User: The target is the large ribosomal subunit protein uL15m from Schizosaccharomyces pombe, and the binder is a 64-residue minibinder.

Target sequence: KPGFEGGQTPITKLFPKVGHSTGHLKKPLRLGLGRVQEWIDRGRLDASKTITMKDLLDSRCCRGIKHGVELTADEPGLLKTAISIEVSKATVQAIQQIKNAGGSITTVYFSPLALRAHLHPSSFRTPPRPPLPVSKKDIRYYTNPHFAGYLANVKNIRELYYGDQRFPYEPIVKDK

Starting binder: SDEEEELIFIFRVFNKFIQGASEEELREYARELAKEFDEEVARRALREALREIREIEEERRRRQ

Backbone model:
């Protein structure tokens, strides 16, 4: 008679061994402030306007922006120019260095579709509606002034609806 | 915290609004969403979200 244990399911199948797989590696491209300064010095980035992730892609400061950009600063004094920059993530060190140089930074949430539309607008006839973050992790990040989140100082959502020149939030008007 | 949970609720409702949901559709969505939250938190958050949305619609009428 083959294995006696074959008469019942082992209890291990009722309690999955792997409990929490959030290990999808959707990590942003890390970009050091030194490279940003170098591109400015070479005239490949225009520091007189707000630098976006599209500007970073178009100037080839970044390549392969698949999940956004995270600004980093491994050393002090990498950035000397007062810039205004908008990216999807930034380390606290990078944020501080940008502010110390007299600039400003905002971290902005992008869904995968909104990011593609931001980076490649010619691929879209109608710009997709940019969503707000919905996960607890993303909402926490982008409402936190420590991370320069674009939602940190907004008293009400209406300010985003009418005032965000980077990503105008215009609803689809439905006949209702 | 309750404030964080309210903010999460508000953002989810507002995301539906910017995608074109009517107030009726928002209330239906909110009823299902509320099952994931404390009842009082969901009630306060929905009230706040609808208040903001009505202000947007009012302001849109003024600008036309």
């Amino acid at each position: 008679k083959p294995g006696f244990e074959g008469g019942q399911t082992p209890i291990t199948k009722l309690f999955p061994k792997v409990g929490h797989s959030t290990g999808h590696l959707k990590k942003p491209l890390r970009l050091g402030l030194g490279r940003v300064q170098e591109w400015i010095d070479r005239g490949r980035l225009d520091a007189s306007k707000t630098i976006t992730m599209k500007d970073l892609l178009d100037s080839r400061c970044c390549r392969g922006i698949k999940h956004g950009v995270e600004l980093t600063a491994d050393e002090p004094g990498l950035l000397k120019t007062a810039i205004s920059i908008e990216v999807s993530k930034a380390t606290v060190q990078a944020i501080q260095q940008i502010k110390n140089a007299g600039g400003s930074i905002t971290t902005v949430y992008f869904s995968p579709l909104a990011l593609r539309a931001h980076l490649h607008p010619s691929s879209f006839r109608t710009p997709p509606r940019p969503p707000l973050p919905v996960s607890k992790k993303d909402i926490r990040y982008y409402t936190n002034p420590h991370f320069a989140g674009y939602l940190a100082n907004v008293k009400n959502i209406r300010e985003l609806y009418y005032g965000d020149q980077r990503f105008p939030y215009e609803p689809i008007v439905k006949d209702k | 915290s309750d404030e964080e949970e309210e903010l999460i609720f508000i953002f989810r409702v507002f995301n539906k609004f910017i995608q074109g949901a009517s107030e009726e559709e928002l209330r239906e969505y909110a009823r299902e969403l509320a099952k994931e939250f404390d009842e009082e938190v969901a009630r306060r958050a929905l009230r706040e979200a609808l208040r903001e949305i009505r202000e947007i619609e009012e302001e849109r009428r003024r600008r036309q």

What is the site like?

Advisor: It spans a proline-rich target loop, Arg129 to Val134, and helical stretches bearing Ile139, Thr143, Ile157, Arg158, Tyr161 and Tyr162. Binder helices 1 and 3 lie against it. Residues numbered above 64 are always the target's, and edits are always in the binder. All structures and outcomes here are computed, with no affinity measurements behind them.

User: The starting design is the incumbent, our best so far. In helix 1, p.Arg12Trp replaces an arginine that hydrogen-bonds to the backbone of target Val134. What is the expected outcome?

Advisor: Binding is likely impaired. The variant has no reliable pose, so I can only infer that a bulky indole fits poorly where a flexible polar side chain meets the loop.

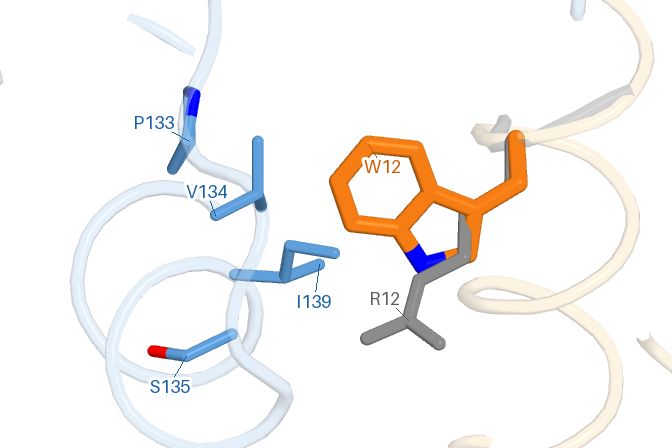
The p.Arg12Trp edit near target Pro133, Val134 and Ile139, with the old side chain gray, the new one orange and target residues blue. The close-ups each come from a single predicted structure, whose polar contacts are dashed; the discussion ignores those that don't recur across predictions.

User: Does p.Asn15Leu with p.Gly20Glu weaken binding? Asn15 in helix 1 rests on target Leu132, while Gly20, in a loop, grazes Lys174.

Advisor: Yes, it is predicted to, and the binder's placement becomes uncertain. Losing either the polar amide or glycine's backbone freedom could be responsible.

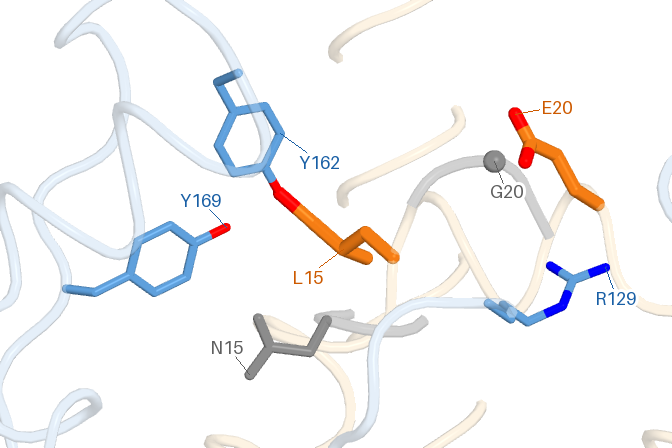
The p.Asn15Leu and p.Gly20Glu edits, with target Arg129, Tyr162 and Tyr169.

User: Tag p.Phe11Val plus p.Asn15Val as better, worse or tie. In helix 1, Phe11 sits among target Ile139, Thr143, Leu151 and Ile157, and Asn15 meets Leu132.

Advisor: Worse, by prediction, with no dependable pose. Valine may be too short to fill the ring's hydrophobic pocket, and two beta-branched residues could also unsettle the helix.

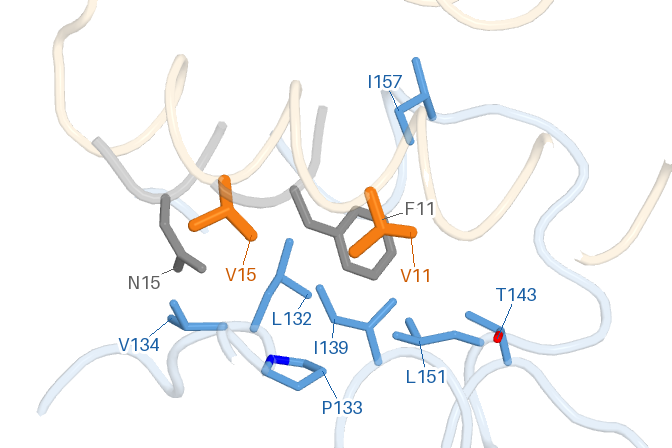
The p.Phe11Val and p.Asn15Val edits, with target Leu132, Ile139, Leu151 and Ile157.

User: Is the variant with p.Leu7Tyr and p.Phe11Trp stronger than the incumbent? Leu7 touches target Thr143, one helical turn from Phe11 in its pocket.

Advisor: No, it is expected to be weaker. No convincing complex emerges. Two larger aromatics may crowd this face, though neither can be blamed individually.

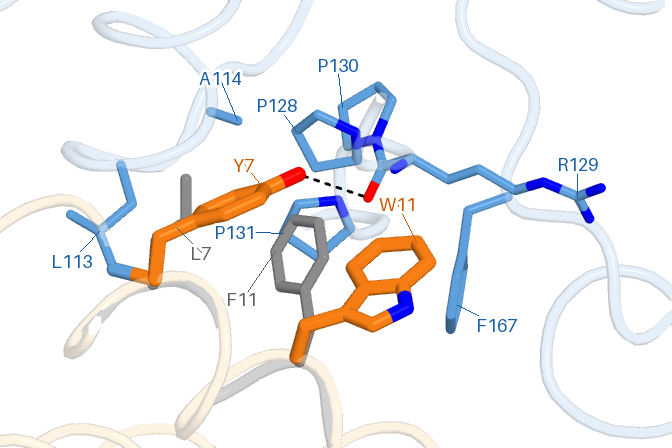
The p.Leu7Tyr and p.Phe11Trp edits, with target Leu113, Arg129, Pro131 and Phe167.

User: Is p.Glu5Asp with p.Glu55Leu bad news for binding? Glu5 in helix 1 brushes target Lys136, and Glu55 in helix 3 lies against Arg158, forming a salt bridge.

Advisor: No, it is good news: predicted binding is far better, and this becomes the incumbent. Asp5 still only brushes Lys136, while Leu55 stays against Arg158 without the bridge. Binder Phe11 trades Thr143 for Leu132, Ile18 reaches Arg129, and Glu52 settles against Arg158. Leucine may suit the hydrocarbon stem of that arginine, but the two edits' effects cannot be separated.

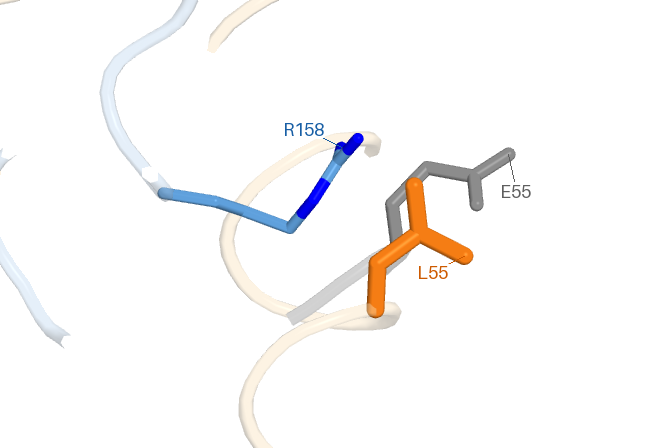
The p.Glu55Leu edit beside target Arg158.

User: Report the expected outcome of p.Glu52Gln. This helix 3 glutamate contacts target Asn156 and has a salt bridge to Arg158.

Advisor: Likely much impaired relative to the incumbent. Gln52 touches Ile157 instead, and helix 1 gains hydrogen bonds to the target loop's backbone while losing some packing. Removing the remaining bridge to Arg158 may be costly in this setting.

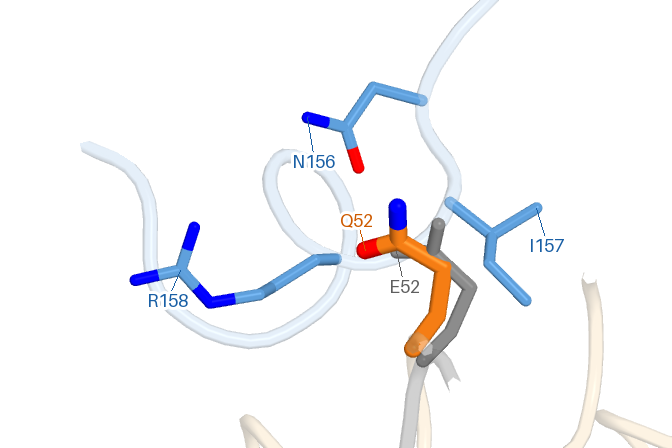
The p.Glu52Gln edit, with target Asn156, Ile157 and Arg158.

User: Does p.Ile10Tyr weaken binding? Ile10 in helix 1 leans on target Ile157.

Advisor: Yes, the predicted loss is large. There is no trustworthy pose to inspect, but a long phenol side chain may not fit where the two isoleucines meet.

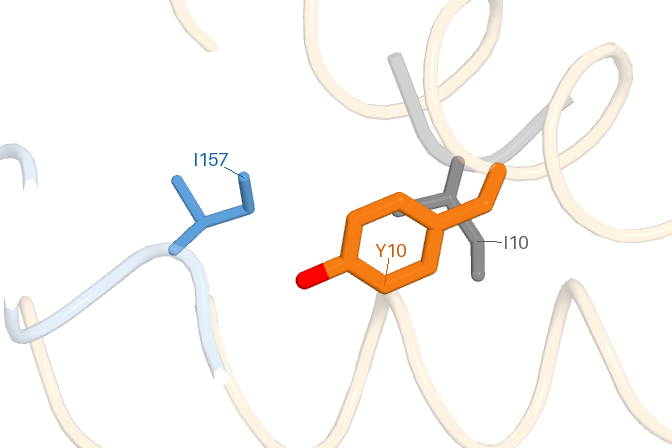
The p.Ile10Tyr edit beside target Ile157.

User: Better, worse or tie for p.Phe14Tyr with p.Glu52His? Phe14 in helix 1 contacts target Leu132, Ile157 and Tyr161, and Glu52 touches Asn156 and pairs with Arg158.

Advisor: Better, as modelled, so both edits enter the incumbent. The pose shifts, with Tyr14 keeping the same partners and His52 lying against Asn156 and Ile157. Binder Ile18 gains Pro131 and Tyr161, while Asn15 loses its packing against Leu132. The salt bridge at 52 thus appears dispensable here. Histidine's ring, tyrosine's hydroxyl or the new seating might compensate.

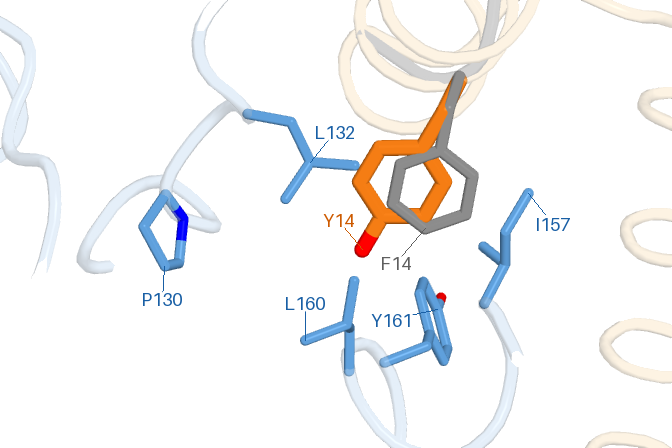
The p.Phe14Tyr edit, with target Leu132, Ile157 and Tyr161.

User: Do p.Asn15Val and p.His52Tyr make a stronger binder? Asn15 now touches target Pro131 and hydrogen-bonds to the Leu132 backbone, and His52 meets Asn156 and Ile157.

Advisor: No, a far weaker one is predicted, and its position is unresolved. Valine's side chain cannot make that hydrogen bond, and tyrosine may be too large at 52. Either could matter.

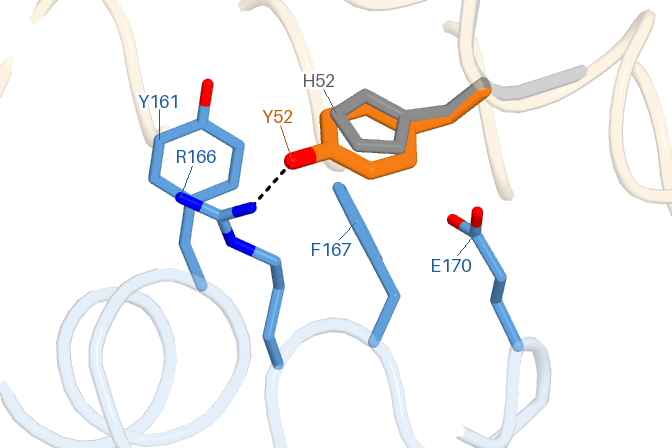
The p.His52Tyr edit, with target Tyr161, Arg166, Phe167 and Glu170.

User: Is p.Phe11Ile with p.Asn15Ala bad news? Phe11 nestles among target Leu132, Pro133, Ile139 and Leu151, while Asn15 holds Pro131 and the Leu132 backbone.

Advisor: Yes, computed binding is far worse, with no settled pose. Removing both an aromatic ring and a hydrogen-bonding amide plausibly loosens helix 1 from the target loop.

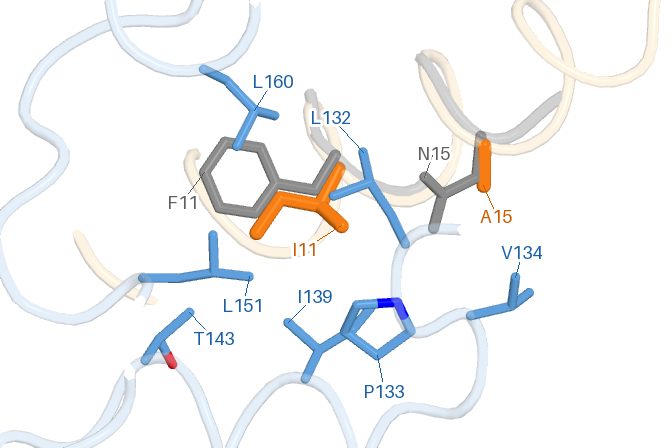
The p.Phe11Ile and p.Asn15Ala edits, with target Leu132, Pro133, Ile139 and Leu151.

User: What is expected of p.Leu7Met? In the incumbent, Leu7 rests on target Ile139.

Advisor: Binding is likely improved slightly, and the edit is carried forward. Met7 touches both Ile139 and Thr143, and binder Phe11 picks up Ile157. The unbranched, flexible chain may follow the target helix a little more closely.

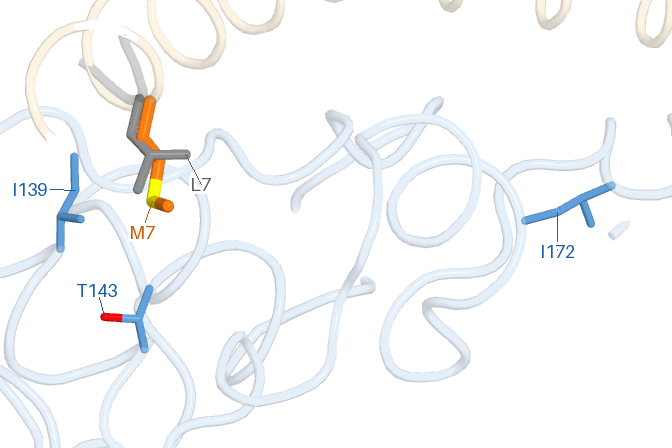
The p.Leu7Met edit, with target Ile139, Thr143 and Ile172.

User: Does p.Ile56Leu with p.Arg60Glu, both in helix 3, weaken binding? Ile56 contacts target Arg158, Tyr161 and Tyr162. Arg60 lies against Tyr161 and hydrogen-bonds to it, and both have backbone hydrogen bonds with Tyr162.

Advisor: Yes, greatly, in the prediction. The binder shifts: Leu56 retains only the tyrosines, Glu60 hardly reaches Lys174, and those hydrogen bonds disappear. Binder Tyr14 also loses Ile157, and Phe17 loses Tyr161. The charge reversal, the altered branching or both may upset the fit around the tyrosines.

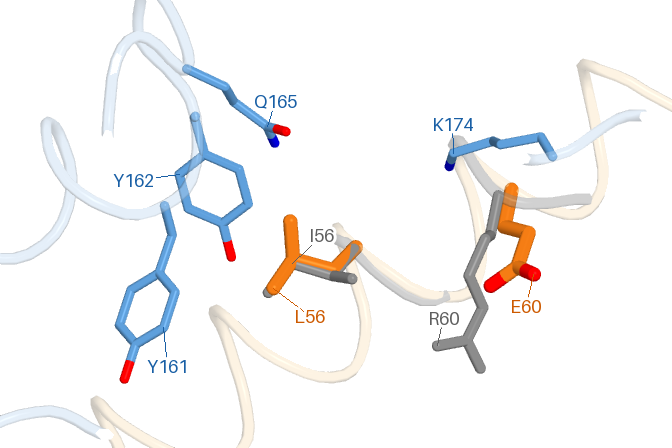
The p.Ile56Leu and p.Arg60Glu edits, with target Tyr161, Tyr162 and Lys174.

User: Tag p.Ile8Gln as better, worse or tie. Ile8 in helix 1 sits against target Lys136 and Ile139.

Advisor: Worse, by a wide predicted margin. Gln8 keeps Ile139 and hydrogen-bonds to the Val134 backbone, and salt bridges appear elsewhere. However, binder Phe11 loses Ile157, and Leu55 and Ile56 leave Arg158. The new polar contacts apparently fail to repay the lost packing, perhaps because polar groups must shed water to form them.

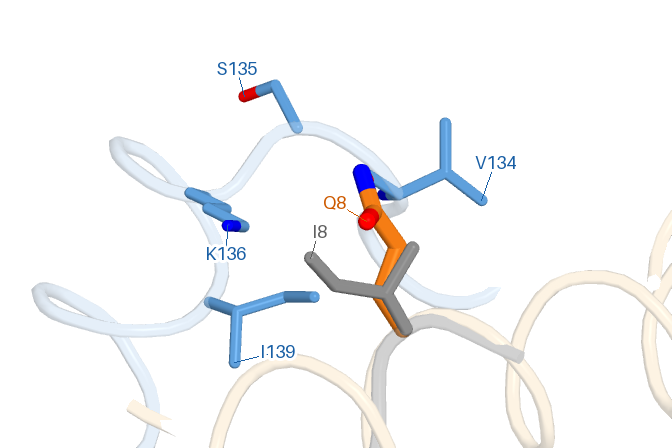
The p.Ile8Gln edit, with target Val134, Lys136 and Ile139.

User: Is the variant with p.Asn15Trp and p.Arg63His stronger? Asn15 engages target Pro131 and the Leu132 backbone, and Arg63, at the end of helix 3, touches Tyr162.

Advisor: No, it is modelled as far weaker and cannot be placed reliably. Tryptophan may be too bulky beside the loop, although this pair does not isolate it.

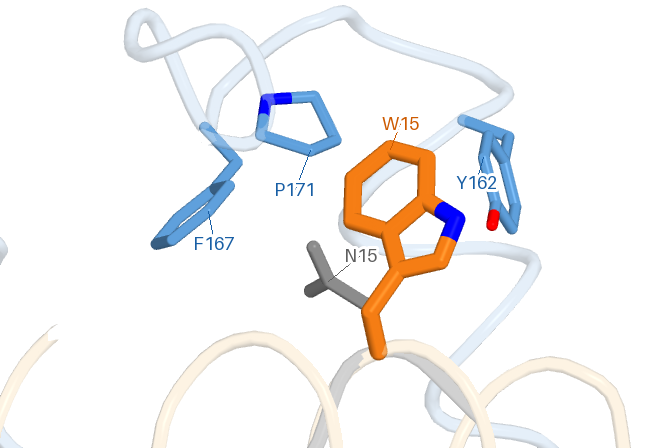
The p.Asn15Trp edit, with target Tyr162, Phe167 and Pro171.

User: Is p.Ile18Leu bad news? Ile18 in helix 1 contacts target Arg129, Pro131 and Tyr161.

Advisor: Yes, predicted binding is worse. Leu18 keeps Arg129 and Tyr161 but misses Pro131, while binder Glu25 gains a contact with Lys176. Since leucine and isoleucine are isomers, shape is the likely issue.

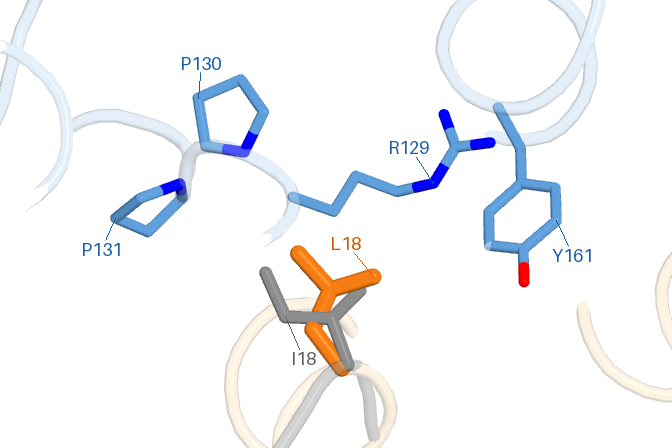
The p.Ile18Leu edit, with target Arg129, Pro131 and Tyr161.

User: Give the expected outcome of p.Arg63Asn, which replaces the arginine lying on target Tyr162.

Advisor: Likely comparable, so the incumbent stays. Asn63 touches Val173 instead. Binder Ile56 loses its hold on Tyr162, while Glu59 gains a hydrogen bond to it and a salt bridge to Arg158. These changes may roughly cancel.

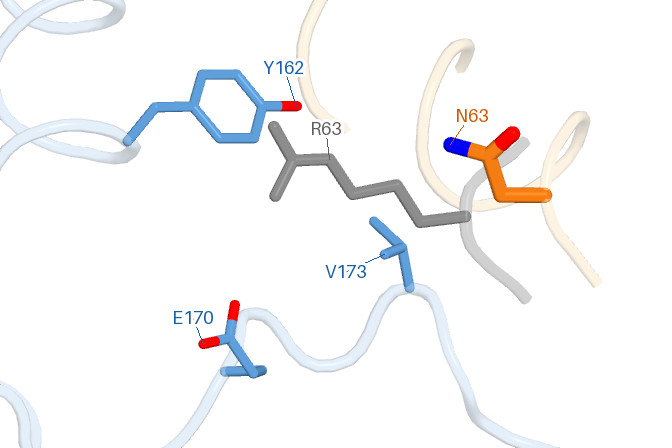
The p.Arg63Asn edit, with target Tyr162, Glu170 and Val173.

User: Does p.Ile18Asp weaken binding? Ile18 still sits among target Arg129, Pro131 and Tyr161.

Advisor: Yes, a large loss is predicted. Asp18 forms a salt bridge with Arg129 and a hydrogen bond with Tyr161, but Pro131 is lost and the pose moves. Binder Met7 leaves Ile139, and Ile10 and Tyr14 leave Ile157. As with leucine, the replacement seems unable to reproduce isoleucine's fit.

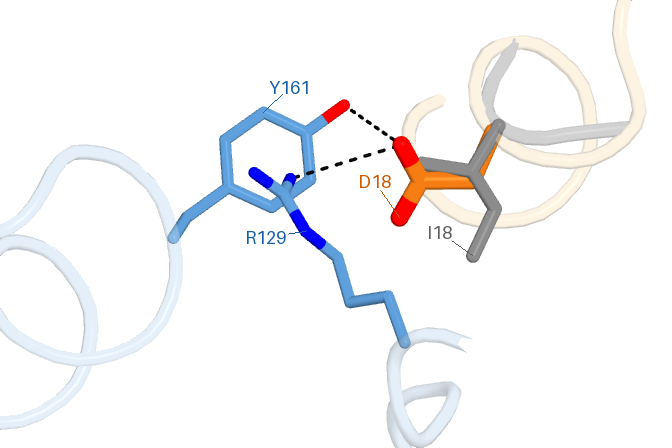
The p.Ile18Asp edit, with target Arg129 and Tyr161.

User: Which design is best overall, and what does this target want?

Advisor: The best carries p.Glu5Asp, p.Leu7Met, p.Phe14Tyr, p.Glu52His and p.Glu55Leu. It is predicted to bind far better than the start, with a confidently modelled interface.

Final binder: SDEEDEMIFIFRVYNKFIQGASEEELREYARELAKEFDEEVARRALREALRHIRLIEEERRRRQ

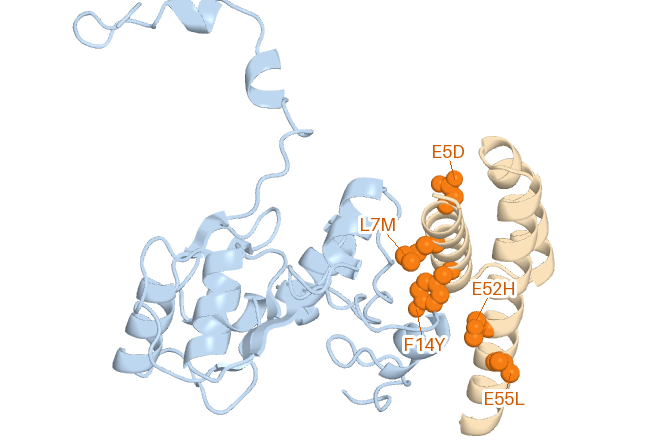
The whole final complex, with the target pale blue, the binder pale orange and side chains that differ from the start as orange spheres.

The predictions favor a closely fitted, mostly hydrophobic face on binder helix 1. Flexible Met7 and branched Ile8 cover target Ile139, Ile10 meets Ile157, and Ile18 fits against Arg129, Pro131 and Tyr161. The rings of Phe11 and Tyr14 span Leu132 and Ile157. Asn15 offers a small amide to the loop backbone; every variant replacing it fares worse, though each also carries another edit.

On helix 3, they favor His52 and Leu55 against target Arg158, and Ile56 and Arg60 at Tyr161 and Tyr162, with the caution that this support comes from paired edits. Position 63 tolerates asparagine.

They argue against bulky aromatics at 10 and 12, glutamine at 52 and, less certainly, resizing Phe11. They also disfavor trading Ile8 or Ile18 for polar residues, even when a new hydrogen bond or salt bridge results.